How does an antibody grip a surface where oily and charged groups lie side by side? The target, a sequence from archaeal ATP synthase subunit alpha, mixes tyrosine, valine and methionine with glutamate and arginine, so a binder must cover nonpolar atoms without stranding polar ones. Every structure and binding verdict here comes from computation, and none from experiment.

Target: MSAEIFKVAGPVVVATGMDAQMYDVVYVGKEELMGEVIQIEGEKSYIQVYEDTTGVKPGEPVKKHRTTTIRRTRSGPTRLDL

Starting antibody Fv: VH: QVQLQESGPGLVKPSETLSLTCTVSGFSVSKAPWHWVRQAPGKGLEWLGVIDPSGSTSYNTPFTSRLTISVDTSKNQFSLKLSSVTAADTAVYYCARLELRTLDHWGQGTLVTVSS VL: EIVLTQSPDFQSVTPKEKVTITCRASQSVVYLLHWYQQKPDQSPKLLIKHALYPASGIPSRFSGSGSGTDFTLTINSLEAEDAATYYCQQSDSSPWTFGQGTKLEIK

HC and LC mark the binder's heavy and light chains, and residues without either label belong to the target. Numbering is sequential along each chain. Each candidate is made from, and compared with, the best design so far, the incumbent.

What happens with HC S56N in CDR-H2 and LC Y31L in CDR-L1?

Result: The calculation strongly favors this candidate, which becomes the incumbent. The new leucine rests against M34, which the tyrosine only grazes, plausibly a better nonpolar fit. The asparagine gives up serine's faint contacts with I70 and R72. The pose shifts, bringing LC V30 against H65 and taking HC S58 off I70, and neither edit can claim the gain alone.

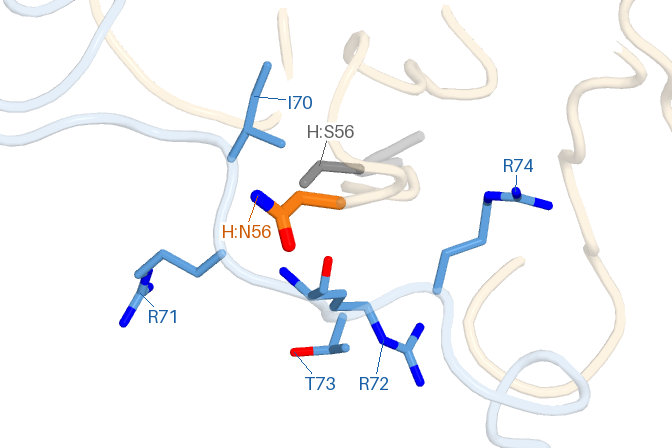
HC S56N is shown with target I70 through R74, with the old side chain gray, the new one orange and target residues blue. Here and below, any dashes link polar atoms that lie close in one sampled model; the description keeps to bonds found in a majority of the models.

What about LC L31A together with LC L52K in CDR-L2?

Result: The predicted effect is neutral, and the incumbent stays. Alanine still meets M34, the lysine just brushes E51, and HC L100 gains contact with Y50. A small side chain may therefore suffice at LC 31, while nearby opposite charges need not form a salt bridge.

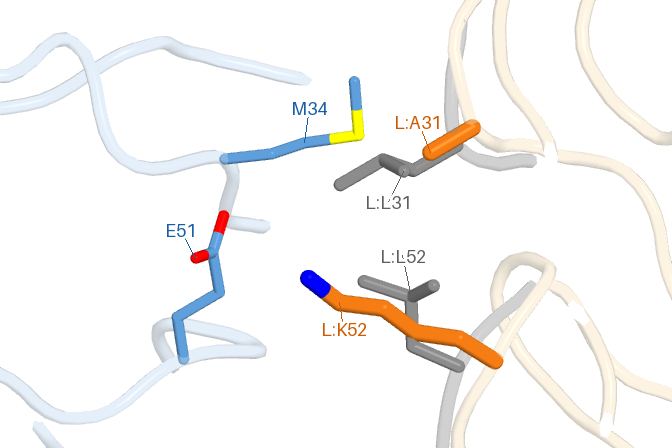
LC L31A and LC L52K appear with target M34 and E51.

How does HC P33F in CDR-H1 fare alongside LC S94T in CDR-L3?

Result: The pair is predicted to destabilize the complex greatly and is dropped. Phenylalanine keeps proline's contact with Y23 and adds I70, while threonine newly skims L80. The pose shifts, perhaps to make room for the ring, but the added contacts do not explain the loss.

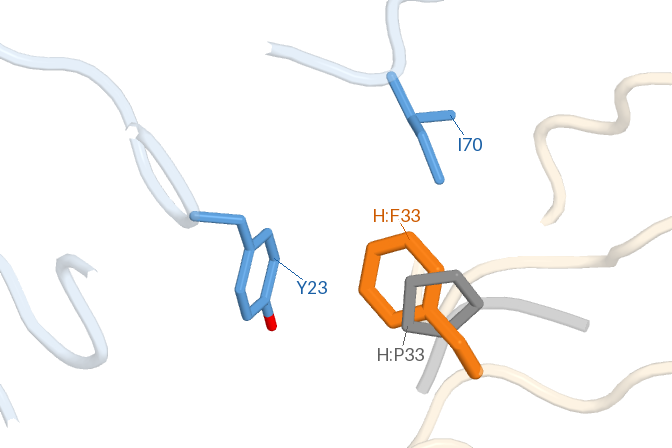
HC P33F is drawn with target Y23 and I70.

What if HC N56S restores the serine while LC V30G removes a CDR-L1 side chain?

Result: This is computed to be highly unfavorable, so the incumbent stands. Valine lies against M34 and H65, whereas glycine scarcely reaches M34, and the serine only grazes I70. As the pose moves, LC L32 also leaves V25. Lost nonpolar packing is a likely cost.

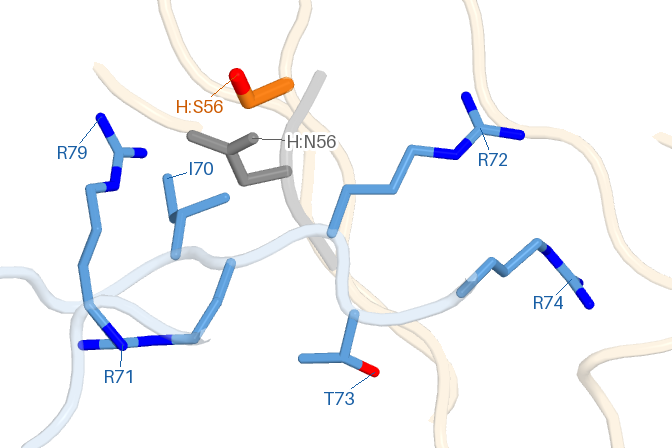
HC N56S appears with target I70 through R74 and R79.

What follows from HC P53F in CDR-H2 and LC D92E in CDR-L3?

Result: The edits are expected to reduce affinity and are set aside. Phenylalanine meets Y23 as proline does. Glutamate keeps aspartate's hydrogen bond to H65 but loses both the salt bridge and the backbone hydrogen bond to R66. The charge is unchanged, so the extra methylene may spoil the geometry.

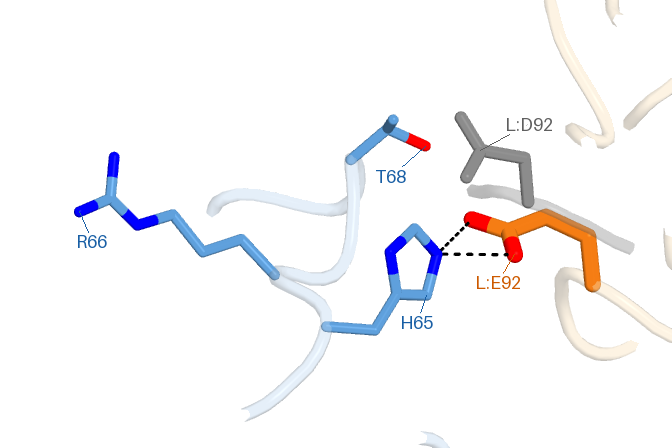
LC D92E is shown with target H65, R66 and T68.

How does the site receive HC L100N in CDR-H3 and LC Y53R in CDR-L2?

Result: The predicted effect is negative, and the incumbent remains. In a shifted pose, asparagine hydrogen-bonds to Q48 where leucine packs against it. Arginine replaces tyrosine's glancing contacts at Y50 and E51 with a hydrogen bond to the Y50 backbone. Polar groups must shed water to bond, and these bonds may not repay that cost.

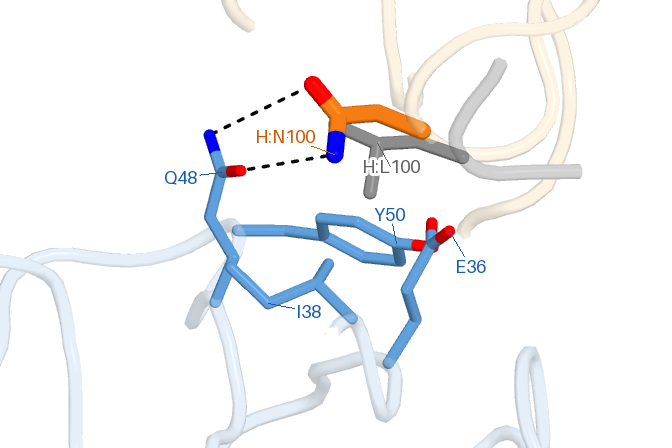
HC L100N is drawn with target E36, I38, Q48 and Y50.

And HC L100Y, paired with LC H50L in CDR-L2?

Result: The calculation strongly disfavors the pair, and it is discarded. In the incumbent, HC L100 sits against Q48 and LC H50 against the target's Y50. The candidate cannot be placed reliably, so crowding by tyrosine and loss of histidine's ring contact are only guesses.

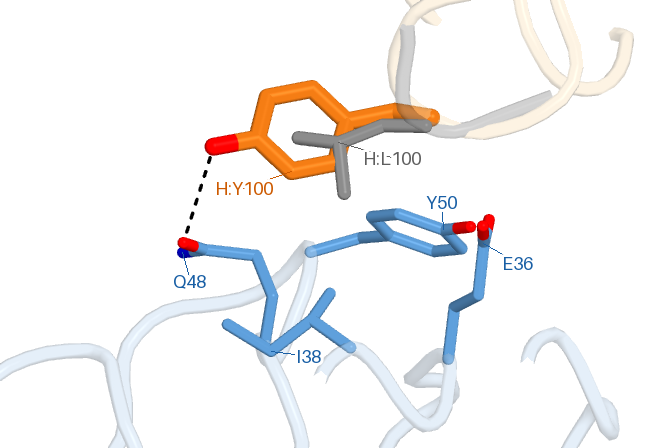
HC L100Y appears with target E36, I38, Q48 and Y50.

What does LC Y53R do when its partner is HC L98F in CDR-H3?

Result: This combination is predicted to stabilize the complex, and both edits enter the incumbent. Leucine has no lasting target contact, whereas phenylalanine reaches Y23 and E36. The arginine merely brushes Y50. The ring plausibly fills space at the interface, although its contribution is not tested alone.

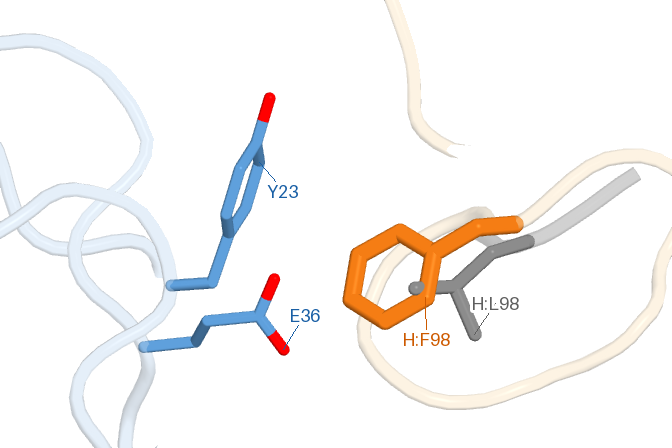
HC L98F is shown with target Y23 and E36.

How do HC V50T in CDR-H2 and LC H50F, both roughly preserving shape, compare?

Result: They are expected to reduce affinity sharply, and neither is kept. Valine packs against I70, while threonine makes only marginal contact with I70 and L82. Phenylalanine, like histidine, lies against the target's Y50. A hydroxyl among nonpolar neighbors or the loss of histidine's polar nitrogens could be responsible.

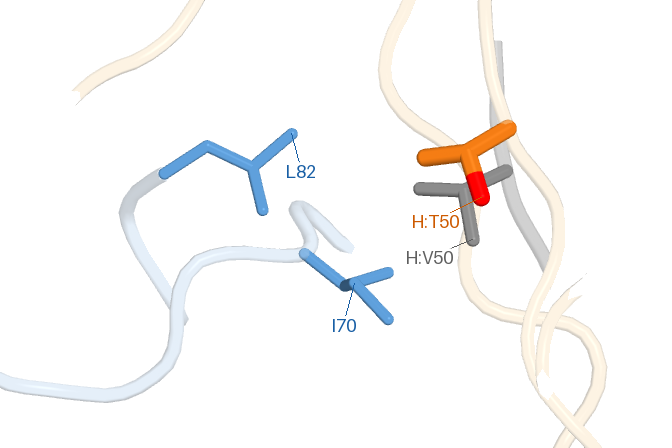
HC V50T is drawn with target I70 and L82.

What comes of HC T57N in CDR-H2 with HC R101K in CDR-H3?

Result: The calculation is essentially indifferent, leaving the incumbent in place. Lysine preserves arginine's hydrogen bond to the Y23 backbone and its main-chain bond to E36, but packs against Y23 and E36 instead of V25 and T68. HC 57 exchanges faint contacts for a backbone pairing with L80. Gains may offset losses, since HC P53 leaves Y23 and LC L32 leaves M34.

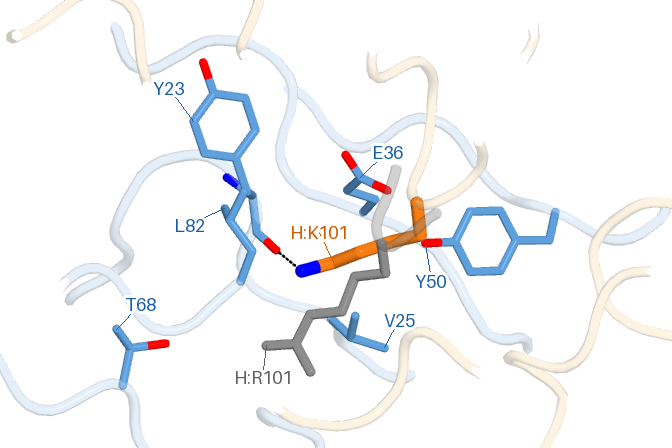
HC R101K appears with target Y23, V25, E36, Y50, T68 and L82.

What if two side chains grow, through HC Y59W in CDR-H2 and LC V30M?

Result: The candidate is computed to be unfavorable and is passed over. Methionine extends valine's contact with M34 to Y27 and H65, and tryptophan newly grazes T73 and R79. These contacts leave the decline unexplained.

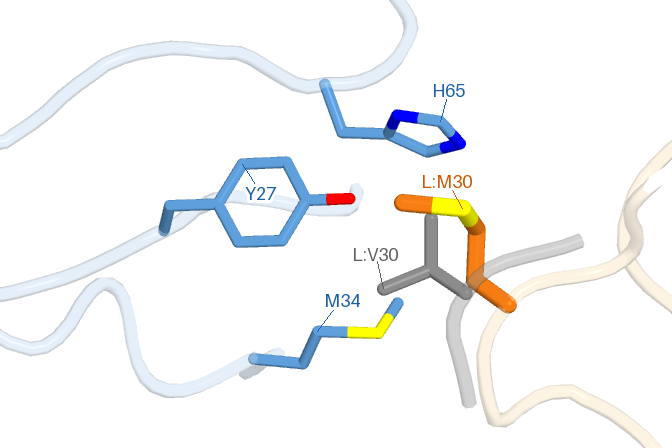
LC V30M is shown with target Y27, M34 and H65.

Where do HC Y59T and the CDR-H3 edit HC E99H lead?

Result: The predicted effect is positive, making this the incumbent. Neither position holds a steady target contact before or after. Elsewhere, HC R101 gains a hydrogen bond to the D81 backbone, and the backbone of LC S94 bonds to D81. The benefit seems indirect, perhaps through loop shape or removal of a negative charge facing a site with several acids.

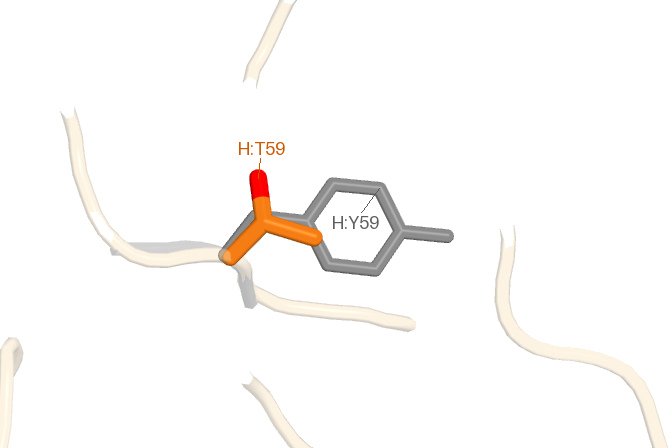
HC Y59T is shown with the old binder laid onto the new pose and no target residue near enough to draw.

How about HC T57V with LC V30W?

Result: Predicted affinity hardly changes, so the incumbent holds. Tryptophan retains M34 and adds H65, while the new valine skims T78 and R79 as well as threonine's neighbor L80. LC 30 apparently has room for bulk, with no evident reward for it.

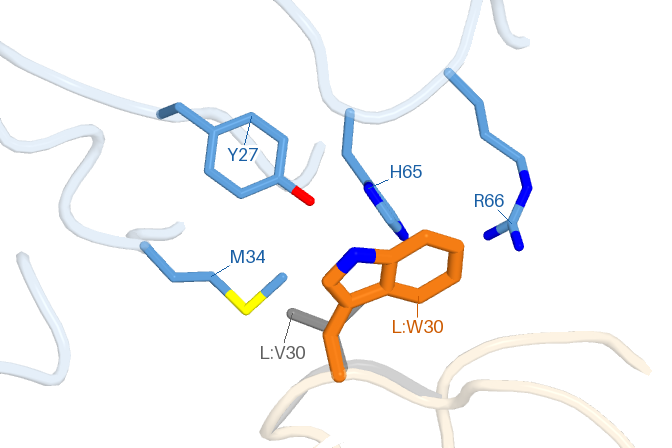
LC V30W is drawn with target Y27, M34, H65 and R66.

What happens when HC F98R accompanies LC L32Y in CDR-L1?

Result: The pair is heavily disfavored by the calculation and is dropped. Arginine barely reaches Y23 and L82, where phenylalanine packs against both and E36. Tyrosine keeps V25 but trades leucine's M34 and Y50 for H65. The pose shifts, and HC S58 loses its hydrogen bond to the L80 backbone. Either edit could contribute.

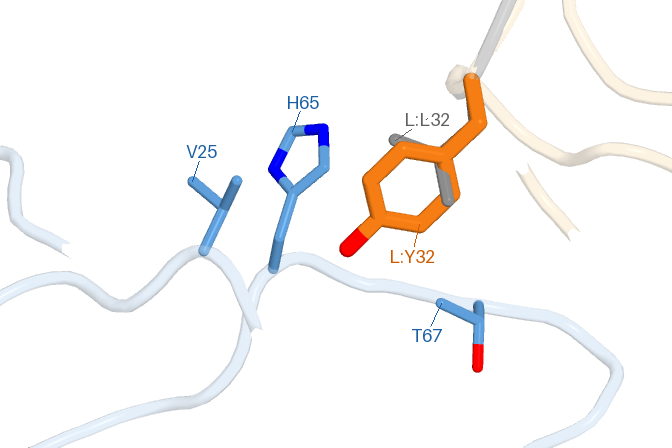
LC L32Y appears with target V25, H65 and T67, with the old binder laid onto the new pose.

And when HC F98R comes with HC P53E instead?

Result: The computed effect is about neutral, and the incumbent is retained. Arginine again loses the ring's packing, but glutamate keeps proline's contact with Y23 and adds a hydrogen bond, while CDR-H2 rearranges its contacts. This points toward LC L32Y as the previous candidate's main liability, unless HC P53E is compensating for the arginine here.

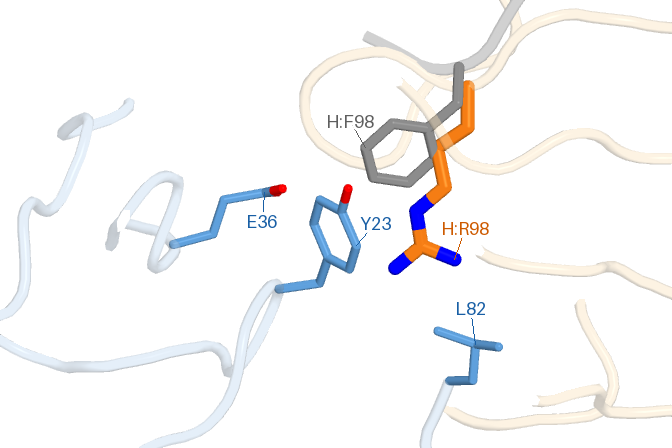
HC F98R is shown with target Y23, E36 and L82.

What does the charge reversal HC R101E do, together with LC S94Y?

Result: The edits are predicted to destabilize the complex severely and are rejected. In the incumbent, the arginine bonds to the backbones of Y23 and D81, and LC S94 also bonds to D81. No dependable pose emerges for the candidate. Glutamate cannot donate hydrogen bonds as arginine does and may be repelled by E36 and D81, though the tyrosine may also interfere.

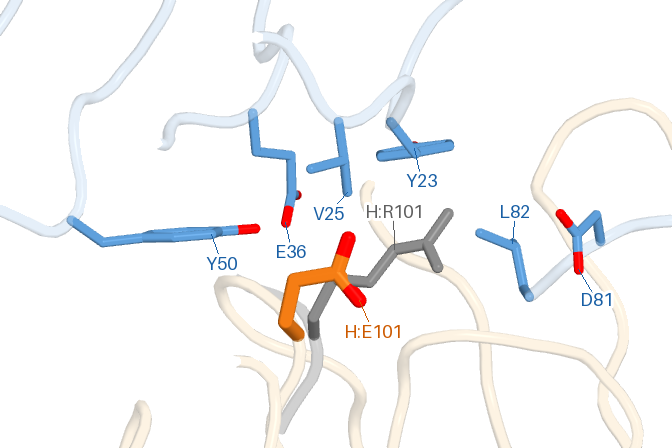
HC R101E is laid onto the earlier design's pose, with target Y23, V25, E36, Y50, D81 and L82.

The best design overall carries HC S56N, HC Y59T, HC L98F, HC E99H, LC Y31L and LC Y53R. The calculation strongly favors it over the start and models its interface with confidence.

Final design: VH: QVQLQESGPGLVKPSETLSLTCTVSGFSVSKAPWHWVRQAPGKGLEWLGVIDPSGNTSTNTPFTSRLTISVDTSKNQFSLKLSSVTAADTAVYYCARFHLRTLDHWGQGTLVTVSS VL: EIVLTQSPDFQSVTPKEKVTITCRASQSVVLLLHWYQQKPDQSPKLLIKHALRPASGIPSRFSGSGSGTDFTLTINSLEAEDAATYYCQQSDSSPWTFGQGTKLEIK

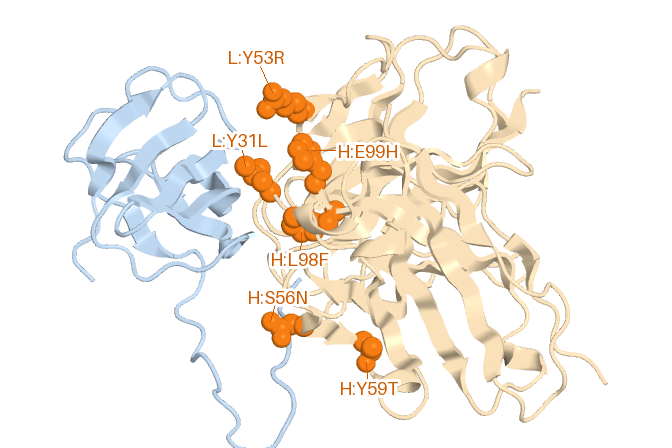
The whole final complex shows the target in pale blue, the binder in pale orange and the side chains that differ from the start as orange spheres.

So what does this target want? The predictions favor nonpolar cover for its strands and adjoining loops: HC P33, HC P53 and HC F98 around Y23, HC L100 against E36, Q48 and Y50, and LC L32 across V25, M34 and Y50. LC V30 covers M34, LC H50 meets the target's Y50, and HC V50 and LC W96 hold L82. Some of these appear negotiable, since the charged pair at HC 53 and HC 98 is tolerated.

They also favor precisely placed polar anchors: a positive hydrogen-bond donor at HC 101, with lysine apparently able to stand in for arginine, a short acid at LC 92 for H65 and R66, and serines at HC 58 and LC 94 bonding to L80 and D81.

Because the edits come in pairs, the cautions are inferences. The predictions argue against an acid at HC 101, a longer acid at LC 92, glycine at LC 30, aromatic rings at HC 33 or LC 32, and polar replacements at HC 50 or HC 100. Both candidates that replace LC H50 also fare poorly. Extra contacts alone are no guarantee of better predicted affinity.